# Side-chain replacements in an antibody Fv against a DUF2249 protein

The target, a DUF2249 domain-containing protein from Gammaproteobacteria: MCKEIILDVHEMQSPEPMEVVMKGLENLKQGEYLRMLHRMQPFPLYDILLDNGFRYKVTDGEYGFDIYMWFAKDKKTGELIKSLI

The starting antibody Fv: VH: QVQLVQSGAEVKKPGSSVKVSCKASGGSISRFIISWVRQAPGQGLEWMGWIFRILDRTNYAQKFQGRVIITADESSNTAYMELNSLKSEDTAVYYCAKFQLLKDESSPYDYTLALGIWGQGTMVTVSS VL: DIVLTQTPLSLPVSLGDQASISCRSSQSVYDDFYGYYLHWYLQKPGQSPKLLIYKASNRASGVPDRFSGSGSGTDFTLKISRVEAEDLGVYFCSQDDHNLTVTFGAGTKLELK

Modelled complex:
């Protein structure tokens, strides 16, 4: 069972999206994933995620792009996300 | 340290195709956003497109849409640019370049991207 | 469809001179999410381009402090306070948008008088 935590940043201005994402990642637990609702792709974020032990997946979303983020070592959550998208 | 090393010079006839390789070291090509940029003799720089293999996304400049194919192979850590239906005006040096993550505290994520790591270039000459 | 206009196209100098190169964008390069994403490159003869300045005013790693970038909106400037022989070559401005679509200026050749 995985818990989805939604981060809606599609109308935010710098630096609010980064603050929201960093807080979400800091509080993230095993069996949870973040789903960020964004109007643009946050290209700089992707390497930051991988370097800090997270994985991500990007899909089209209601406002542009949805970015899913979870712990790299959380295999169950990762497999669930891959099956949903 | 990320490095990009390109394949050697090529001489091609009009109407043929060329495929230039760009081998990465110091990181996985799948994580990189690799652009291709060309420069005709005595001319400026012209962006052709990029690939971001981890998301299976490409972005092509409109001028090259339909003629260029940019791919990446994770097992060889190599990106490729294929240009079809070659003409004499395609004679140029072809560069691969990586978007580099650069620190900028005024940016939303304290970082920005710019083409900061370049291959050595590959001369492609199109002549009969 | 952004057009970057560089002036001058050729800039003859003596070593030790101050040099100033302009880049004008047909549209504002400011993005309220990412800020300015206008960049400057130097291409020395026979070499690949090298990033000098990113986001209008940030020097890339290893770039001497005699190089400075400034500007906002549509008008951007690269300055070299004291030209050295190693600075000779062609300077390009570039702009990338939020999809990382890239446009280059035509270049400015910095050369000895």
């Amino acid at each position: 069972m995985c818990k989805e935590i939604i981060l809606d940043v599609h109308e935010m201005q710098s630096p609010e999206p980064m603050e929201v994402v960093m807080k979400g990642l800091e509080n993230l637990k095993q069996g949870e994933y973040l789903r960020m609702l964004h109007r643009m792709q946050p290209f700089p974020l992707y390497d930051i995620l991988l370097d800090n032990g997270f994985r991500y997946k990007v899909t089209d979303g209601e406002y542009g792009f949805d970015i899913y983020m979870w712990f790299a070592k959380d295999k169950k959550t990762g497999e669930l996300i891959k099956s949903l998208i | 340290q990320v490095q990009l090393v390109q394949s050697g010079a090529e001489v091609k006839k009009p109407g043929s195709s060329v495929k230039v390789s760009c081998k990465a070291s110091g990181g996985s090509i799948s994580r990189f956003i690799i652009s291709w940029v060309r420069q005709a003799p005595g001319q400026g720089l012209e962006w052709m497109g990029w690939i971001f293999r981890i998301l299976d996304r490409t972005n092509y400049a409109q001028k090259f849409q339909g003629r260029v194919i940019i791919t990446a192979d994770e097992s060889s850590n190599t990106a490729y640019m294929e240009l079809n239906s070659l003409k004499s005006e395609d004679t140029a040096v072809y560069y691969c370049a990586k978007f580099q993550l650069l620190k900028d505290e005024s940016s939303p994520y304290d970082y920005t991207l710019a083409l900061g790591i370049w291959g050595q270039g590959t001369m492609v000459t199109v002549s009969s | 469809d952004i057009v970057l206009t560089q002036t001058p196209l050729s800039l003859p100098v003596s070593l030790g001179d101050q040099a100033s190169i302009s880049c004008r964008s047909s549209q504002s390069v400011y993005d309220d999410f990412y800020g300015y994403y206008l960049h400057w490159y130097l291409q020395k003869p026979g070499q690949s381009p090298k990033l000098l300045i990113y986001k209008a005013s940030n020097r890339a790693s290893g770039v001497p402090d005699r190089f400075s970038g400034s500007g906002s909106g549509t008008d951007f400037t690269l300055k070299i306070s004291r030209v050295e022989a190693e600075d000779l070559g062609v300077y390009f401005c570039s702009q990338d948008d939020h999809n990382l679509t890239v446009t280059f200026g035509a270049g400015t050749k910095l050369e000895l008088k």

Numbering runs sequentially along each chain, and binder residues are marked VH or VL. All structures and all verdicts on binding were computed, not measured.

The site centred on the target's helical Phe43 and Pro44, flanked by a loop carrying Met40 and Gln41 and by a second helix carrying Met18. In the starting model, VH Ile33, Trp50, Phe52 and Leu113 and VL Leu100 surrounded target Phe43. VH Arg31 formed salt bridges with target Asp47 and Asp51.

## 1. VH Leu101Phe and VL Phe33Trp

These replacements were predicted to make the binder far inferior to the starting design, which remained the working design. VH Leu101 in CDR-H3 had rested on target Pro44, and VL Phe33 in CDR-L1 on target Pro17 and His38. The variant could not be placed reliably. Either larger side chain may have crowded the interface.

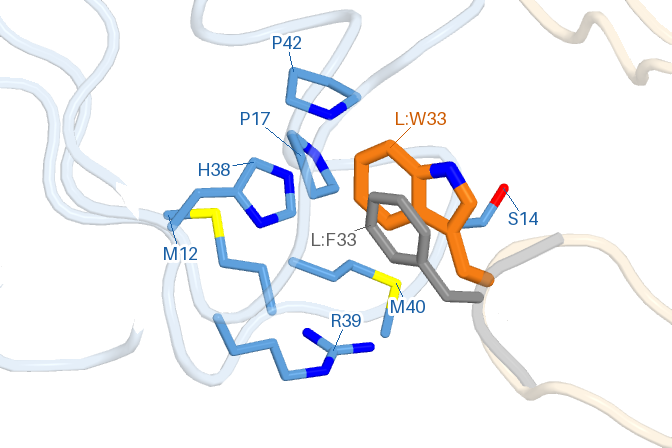
VL Phe33Trp near target Pro17, His38 and Met40, with the old side chain gray, the new one orange and target residues blue. Each close-up shows one of several predicted models, with close polar atoms joined by dashes; only those that persist from model to model count as bonds in the text.

## 2. VH Pro108Tyr and Tyr109Asn

This variant's predicted binding was about equivalent to the working design's, and it was not kept. In CDR-H3, Pro108 had grazed target Ser14, Pro15 and Met18, whereas Tyr108 found no lasting contact. Tyr109 had lain against target Met18, while Asn109 met Glu19. VH Leu101 also reached target Ile48, so the gains may have offset the losses.

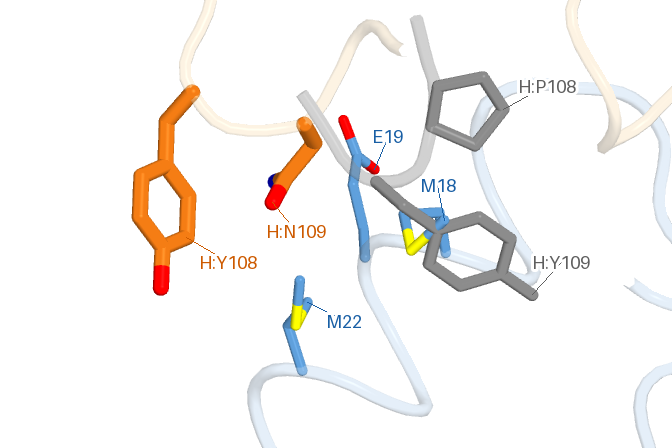
VH Pro108Tyr and Tyr109Asn near target Met18, Glu19 and Met22, with the old binder overlaid on the new pose.

## 3. VH Ile33Val

Relative to the working design, Ile33Val weakened the predicted interaction and was dropped. The CDR-H1 isoleucine had packed against target Phe43, but valine, shorter by one carbon, hardly reached it. Close nonpolar contact with this ring appeared to matter.

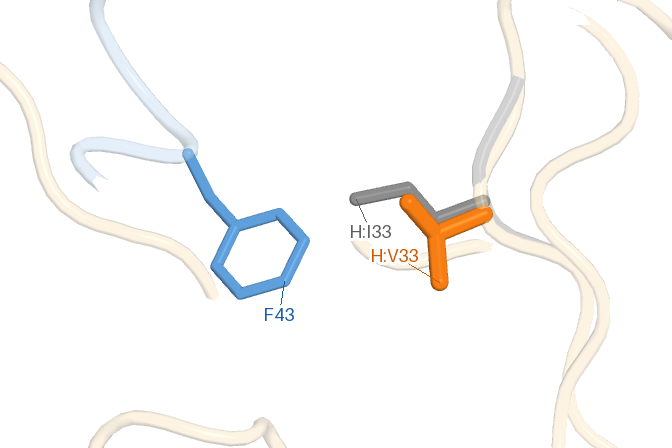
VH Ile33Val beside target Phe43.

## 4. VH Tyr111Arg and Thr112Ser

In short, predicted binding was much worse, and the pair was discarded. Both CDR-H3 residues had brushed target Pro44, and Tyr111 also Ile48. No dependable pose emerged for the variant. Such light contacts explained little, though a charge beside nonpolar surface or a change in loop shape could have contributed.

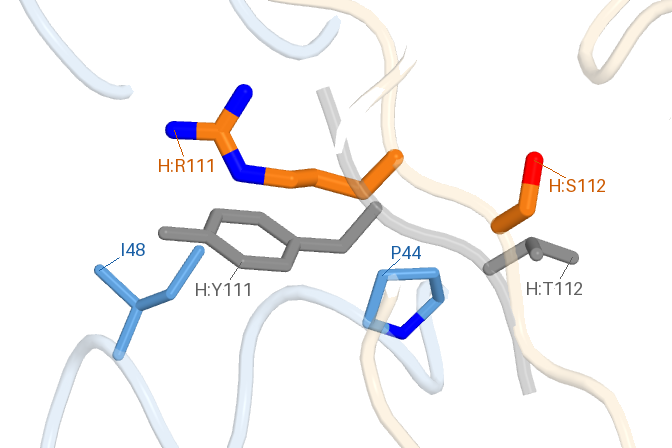
VH Tyr111Arg and Thr112Ser near target Pro44 and Ile48.

## 5. VL Tyr34Gly and Leu100Pro

For binding the target, this pair was expected to be far inferior to the working design and was rejected. Tyr34 in CDR-L1 had covered target Met40 and Pro44 and hydrogen-bonded to the Gln41 backbone. Leu100 in CDR-L3 had adjoined target Phe43. The variant's placement was uncertain, plausibly because glycine removed the ring and hydroxyl while proline shortened the neighbouring side chain's reach.

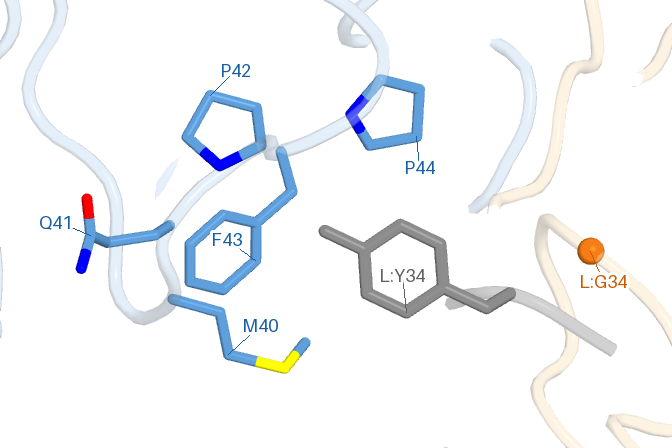
VL Tyr34Gly near target Met40, Gln41 and Pro44, with the variant overlaid on the earlier pose.

## 6. VH Leu101Lys and VL Asn99Ala

Against the working design, this variant's computed binding was judged much worse, and it was set aside. VH Leu101 had contacted target Pro44, while VL Asn99 in CDR-L3 had only skimmed Phe43. The model settled on no trustworthy pose. Lysine may have suited the nonpolar patch poorly, but its effect was not isolated.

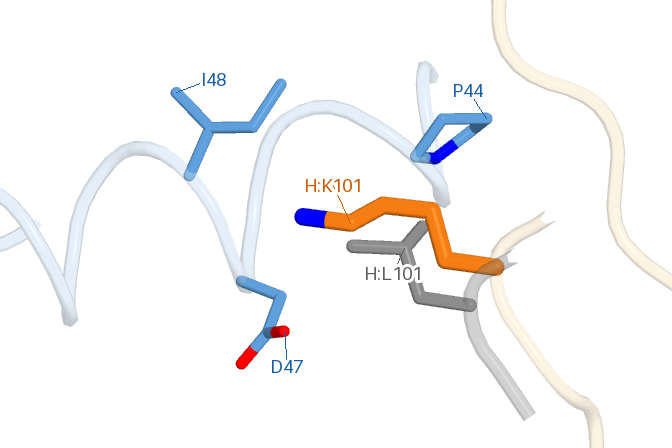
VH Leu101Lys near target Pro44, Asp47 and Ile48.

## 7. VH Asp110Gly and VL Asp96Tyr

Together these replacements strengthened the predicted interaction, and the variant became the working design. Neither position, in CDR-H3 and CDR-L3 respectively, touched the target consistently before or after, so contacts did not explain the gain. Removing negative charge may have helped against a site bearing acidic residues, or the loops may have settled differently.

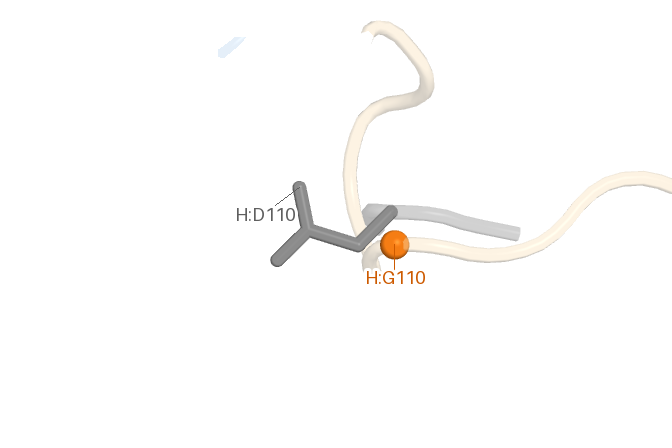
VH Asp110Gly, with no target residue close enough to draw.

## 8. VH Ser107His and Leu113Phe

The prediction for this CDR-H3 pair was essentially neutral, so the working design stood. His107 lost the serine's faint contact with target Met18. Phe113 kept the leucine's packing on target Phe43 but not on Pro44. Elsewhere, VH Tyr109 gained target Met22, and VL Tyr34 lost its hydrogen bond to the Gln41 backbone. These changes apparently balanced.

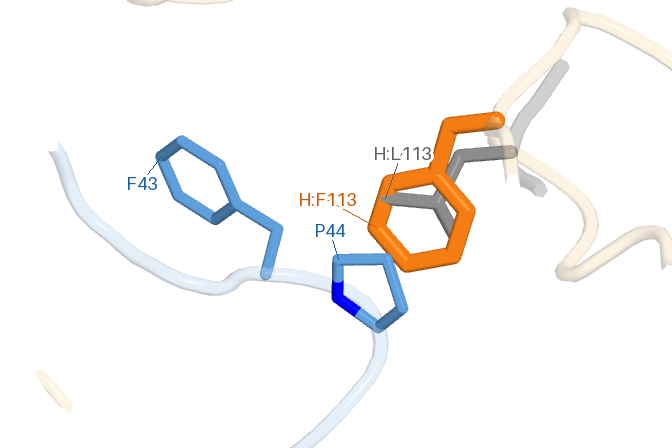
VH Leu113Phe beside target Phe43 and Pro44.

## 9. VH Ile33His and VL Leu100Ala

These replacements were predicted to leave the binder far inferior to the working design and were not retained. Both original residues had pressed against target Phe43, and the variant had no credible pose. A polar ring on one side and a small methyl group on the other probably enclosed the phenylalanine poorly.

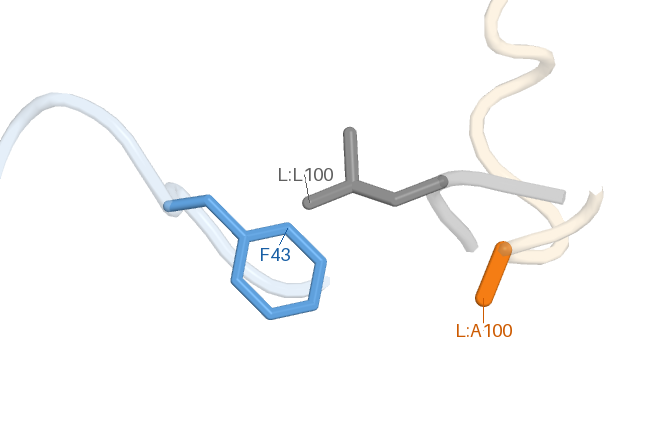
VL Leu100Ala beside target Phe43, with the variant overlaid on the earlier pose.

## 10. VH Arg57Lys and Phe99Tyr

This variant's predicted binding was better, and it became the working design. Arg57 in CDR-H2 had formed a salt bridge with target Asp60, whereas Lys57 merely grazed Gln41. Position 99 in CDR-H3 had no persistent target contact in either form.

Elsewhere, VH Pro108 gained target Ser14, and VH Tyr109 gained Pro17 and a hydrogen bond to His38, while VL Phe33 lost Pro42. The benefit may have come from repositioning CDR-H3, though neither replacement could be credited alone.

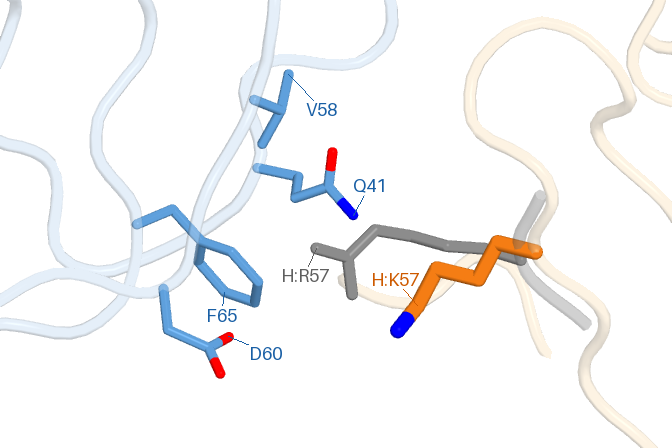
VH Arg57Lys near target Gln41, Val58 and Asp60.

## 11. VH Leu55Phe

Compared with the working design, Leu55Phe made the modelled interaction much weaker and was rejected. Both side chains at this CDR-H2 position lay against the target's strand residues Tyr56 and Val58. However, VH Ile54 lost target Tyr56, and VH Tyr109 lost Pro17 and its hydrogen bond to His38. The bulkier ring seemed to keep its own contacts at the expense of others.

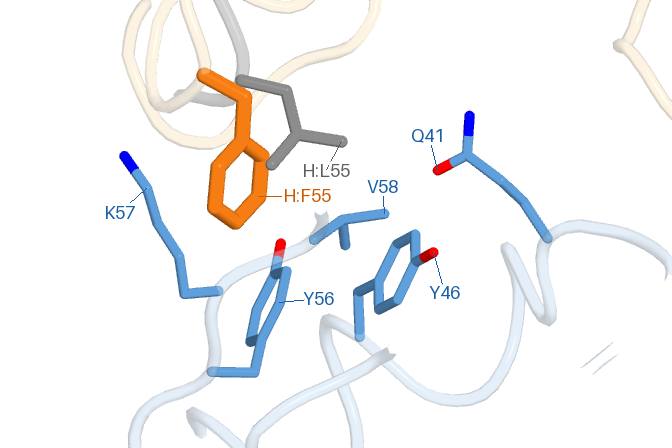
VH Leu55Phe near target Tyr46, Tyr56 and Val58.

## 12. VH Leu101Phe and Tyr109Gly

The computed verdict was far worse, and the working design stayed. Leu101 had sat on target Pro44. Tyr109 had packed against target Pro17, Met18, Pro42 and Leu45 and hydrogen-bonded to His38. The variant could not be positioned with confidence. Glycine could supply none of those side-chain contacts, but Leu101Phe had also featured in the large decline of trial 1, so the cause remained ambiguous.

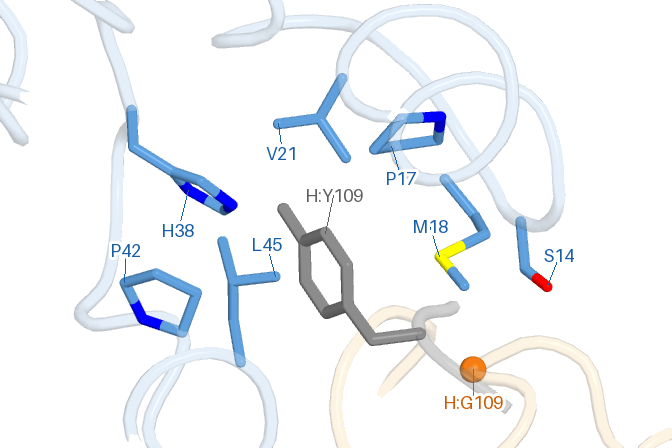
VH Tyr109Gly near target Pro17, Met18, His38, Pro42 and Leu45, with the variant overlaid on the earlier pose.

## 13. VH Ile33Pro

In predicted binding, Ile33Pro was inferior to the working design and was dropped. Proline did not maintain the isoleucine's contact with target Phe43. VH Phe32 gained target Asp47, while VL Phe33 lost Met12. As with valine, insufficient reach toward Phe43 was a likely cause, here perhaps compounded by a constrained backbone.

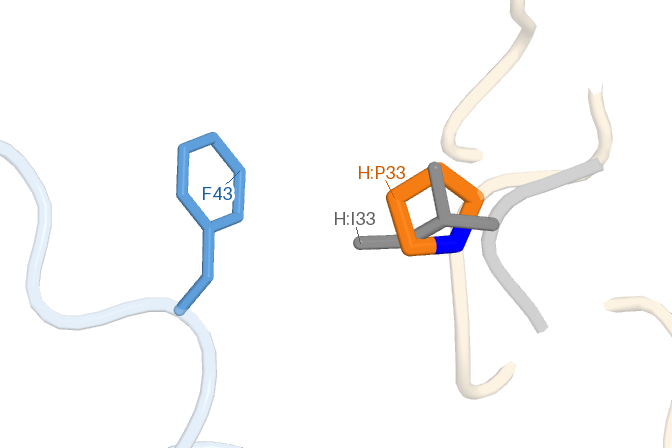
VH Ile33Pro beside target Phe43.

## 14. VH Glu105Pro

This variant's computed binding was judged better, and it became the working design. Neither residue at this CDR-H3 position held a contact with the target. Nevertheless, VH Leu101 gained target Ile48, and VH Tyr109 exchanged Pro17 and the His38 hydrogen bond for Glu19 and Met22. VH Pro108 lost target Ser14. Proline may have steadied the loop against the helices, and removing another negative charge may also have helped.

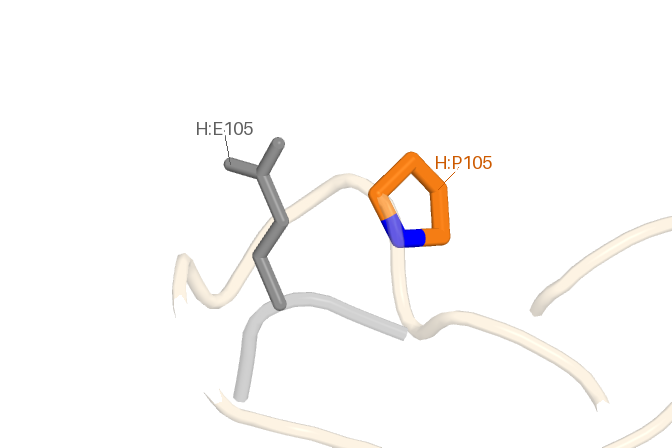
VH Glu105Pro, with the old binder overlaid on the new pose and no target residue close enough to draw.

## 15. VH Arg31Gln and VL Tyr34Thr

Relative to the working design, this pair greatly weakened the predicted interaction and was discarded. VH Gln31 in CDR-H1 still touched target Leu50 but, being neutral, lost the salt bridges to Asp47 and Asp51. VL Tyr34 had packed on target Met40 and hydrogen-bonded to His38 and the Gln41 backbone, whereas threonine only brushed Ser14. Either loss could have been costly.

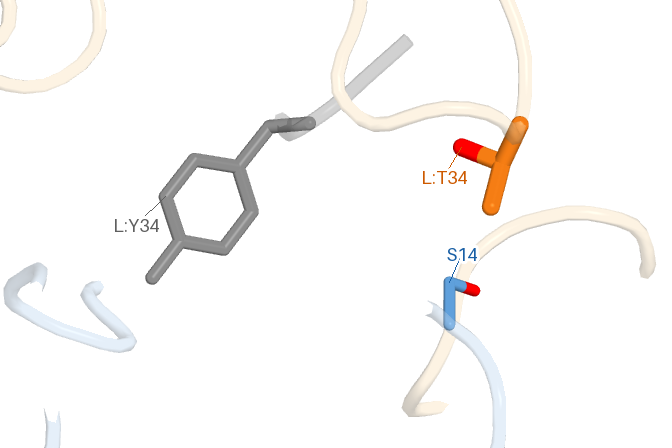
VL Tyr34Thr near target Ser14, with the old binder overlaid on the new pose.

## 16. VH Tyr109His and VL Phe33Leu

Put simply, predicted binding was worse, and the pair was not adopted. VH His109 retained the tyrosine's contacts with target Met18, Glu19 and Met22. VL Leu33 still hydrogen-bonded to target Ser14 but packed on Pro17 and Met18 instead of Arg39 and Met40. Leaving that target loop may have hurt, although the contacts did not settle the cause.

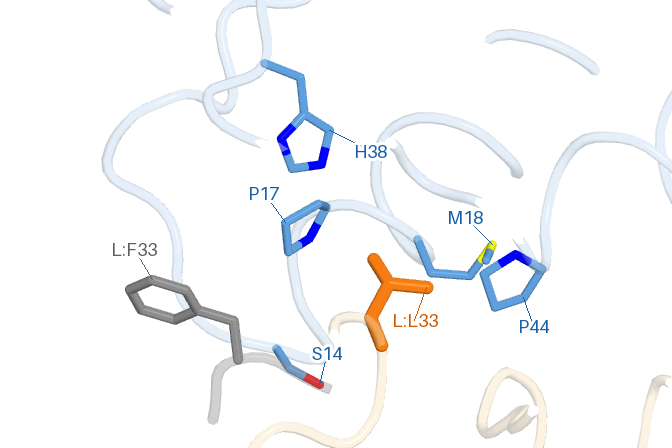
VL Phe33Leu near target Ser14, Pro17 and Met18, with the old binder overlaid on the new pose.

## 17. VH Tyr109Thr and VL Tyr34Gly

These replacements were predicted to make the binder inferior to the working design and were not kept. VH Thr109 held target Met18 and reached Ile48 but lost Glu19 and Met22. VL Gly34 gave up Met40 and the tyrosine's hydrogen bonds, only grazing target Pro44.

The pose shifted: VH Leu55 gained target Tyr56, VH Pro108 took up Met18 as VH Tyr111 lost it, and VL Asp31 hydrogen-bonded to Ser14. These new contacts apparently could not make up for the missing tyrosines.

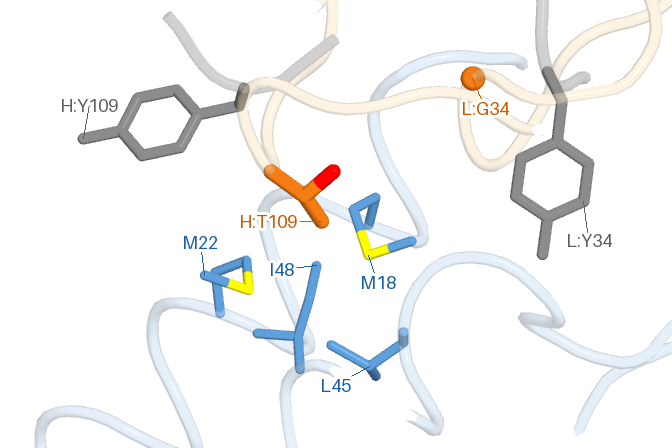
VH Tyr109Thr and VL Tyr34Gly near target Met18, Met22, Leu45 and Ile48, with the old binder overlaid on the new pose.

## The final design and what the target favored

The best design came from trial 14: VH: QVQLVQSGAEVKKPGSSVKVSCKASGGSISRFIISWVRQAPGQGLEWMGWIFRILDKTNYAQKFQGRVIITADESSNTAYMELNSLKSEDTAVYYCAKYQLLKDPSSPYGYTLALGIWGQGTMVTVSS VL: DIVLTQTPLSLPVSLGDQASISCRSSQSVYDDFYGYYLHWYLQKPGQSPKLLIYKASNRASGVPDRFSGSGSGTDFTLKISRVEAEDLGVYFCSQYDHNLTVTFGAGTKLELK

It carried VH Arg57Lys, Phe99Tyr, Glu105Pro and Asp110Gly, with VL Asp96Tyr. Its interface was modelled confidently, and its predicted binding was far better than at the start.

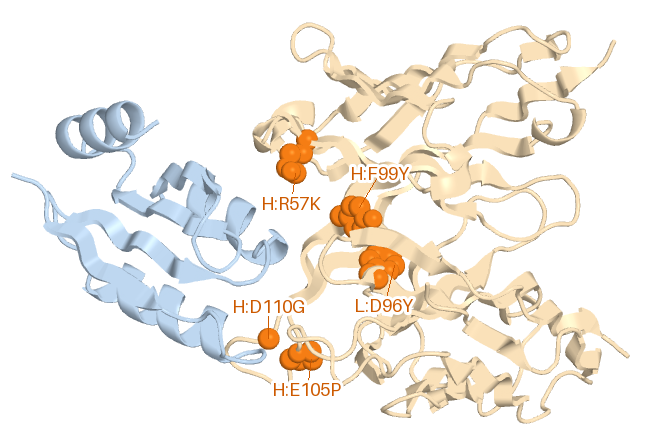
The final complex, with the target pale blue, the binder pale orange and side chains that differ from the start as orange spheres.

The predictions favored a close nonpolar enclosure of target Phe43 by VH Ile33, Trp50, Phe52 and Leu113 and VL Leu100. Isoleucine at VH 33 outperformed both valine and proline. Leucine was preferable to phenylalanine at VH 55, beside target Val58, whereas VH 113 accepted phenylalanine in a paired trial. VH Trp50 and Phe52 were never varied.

Evidence from paired replacements also supported keeping VH Leu101 on target Pro44 and Ile48, VH Tyr111 by Met18 and Ile48, and a positive VH Arg31 facing Asp47 and Asp51. It likewise favored aromatic VL Phe33 and Tyr34 along the target's Met40 loop. VH Tyr109 covered the Met18 helix, although one variant with asparagine there was about equivalent. The salt bridge to target Asp60 appeared dispensable.

The predicted gains came from variants that left the central packing residues alone and altered peripheral or noncontacting loop positions, often removing an acidic side chain. The predictions argued against shortening the side chains around target Phe43, enlarging VH Leu55, putting bulk or charge at VH 101, or trading VL Tyr34 for a small residue.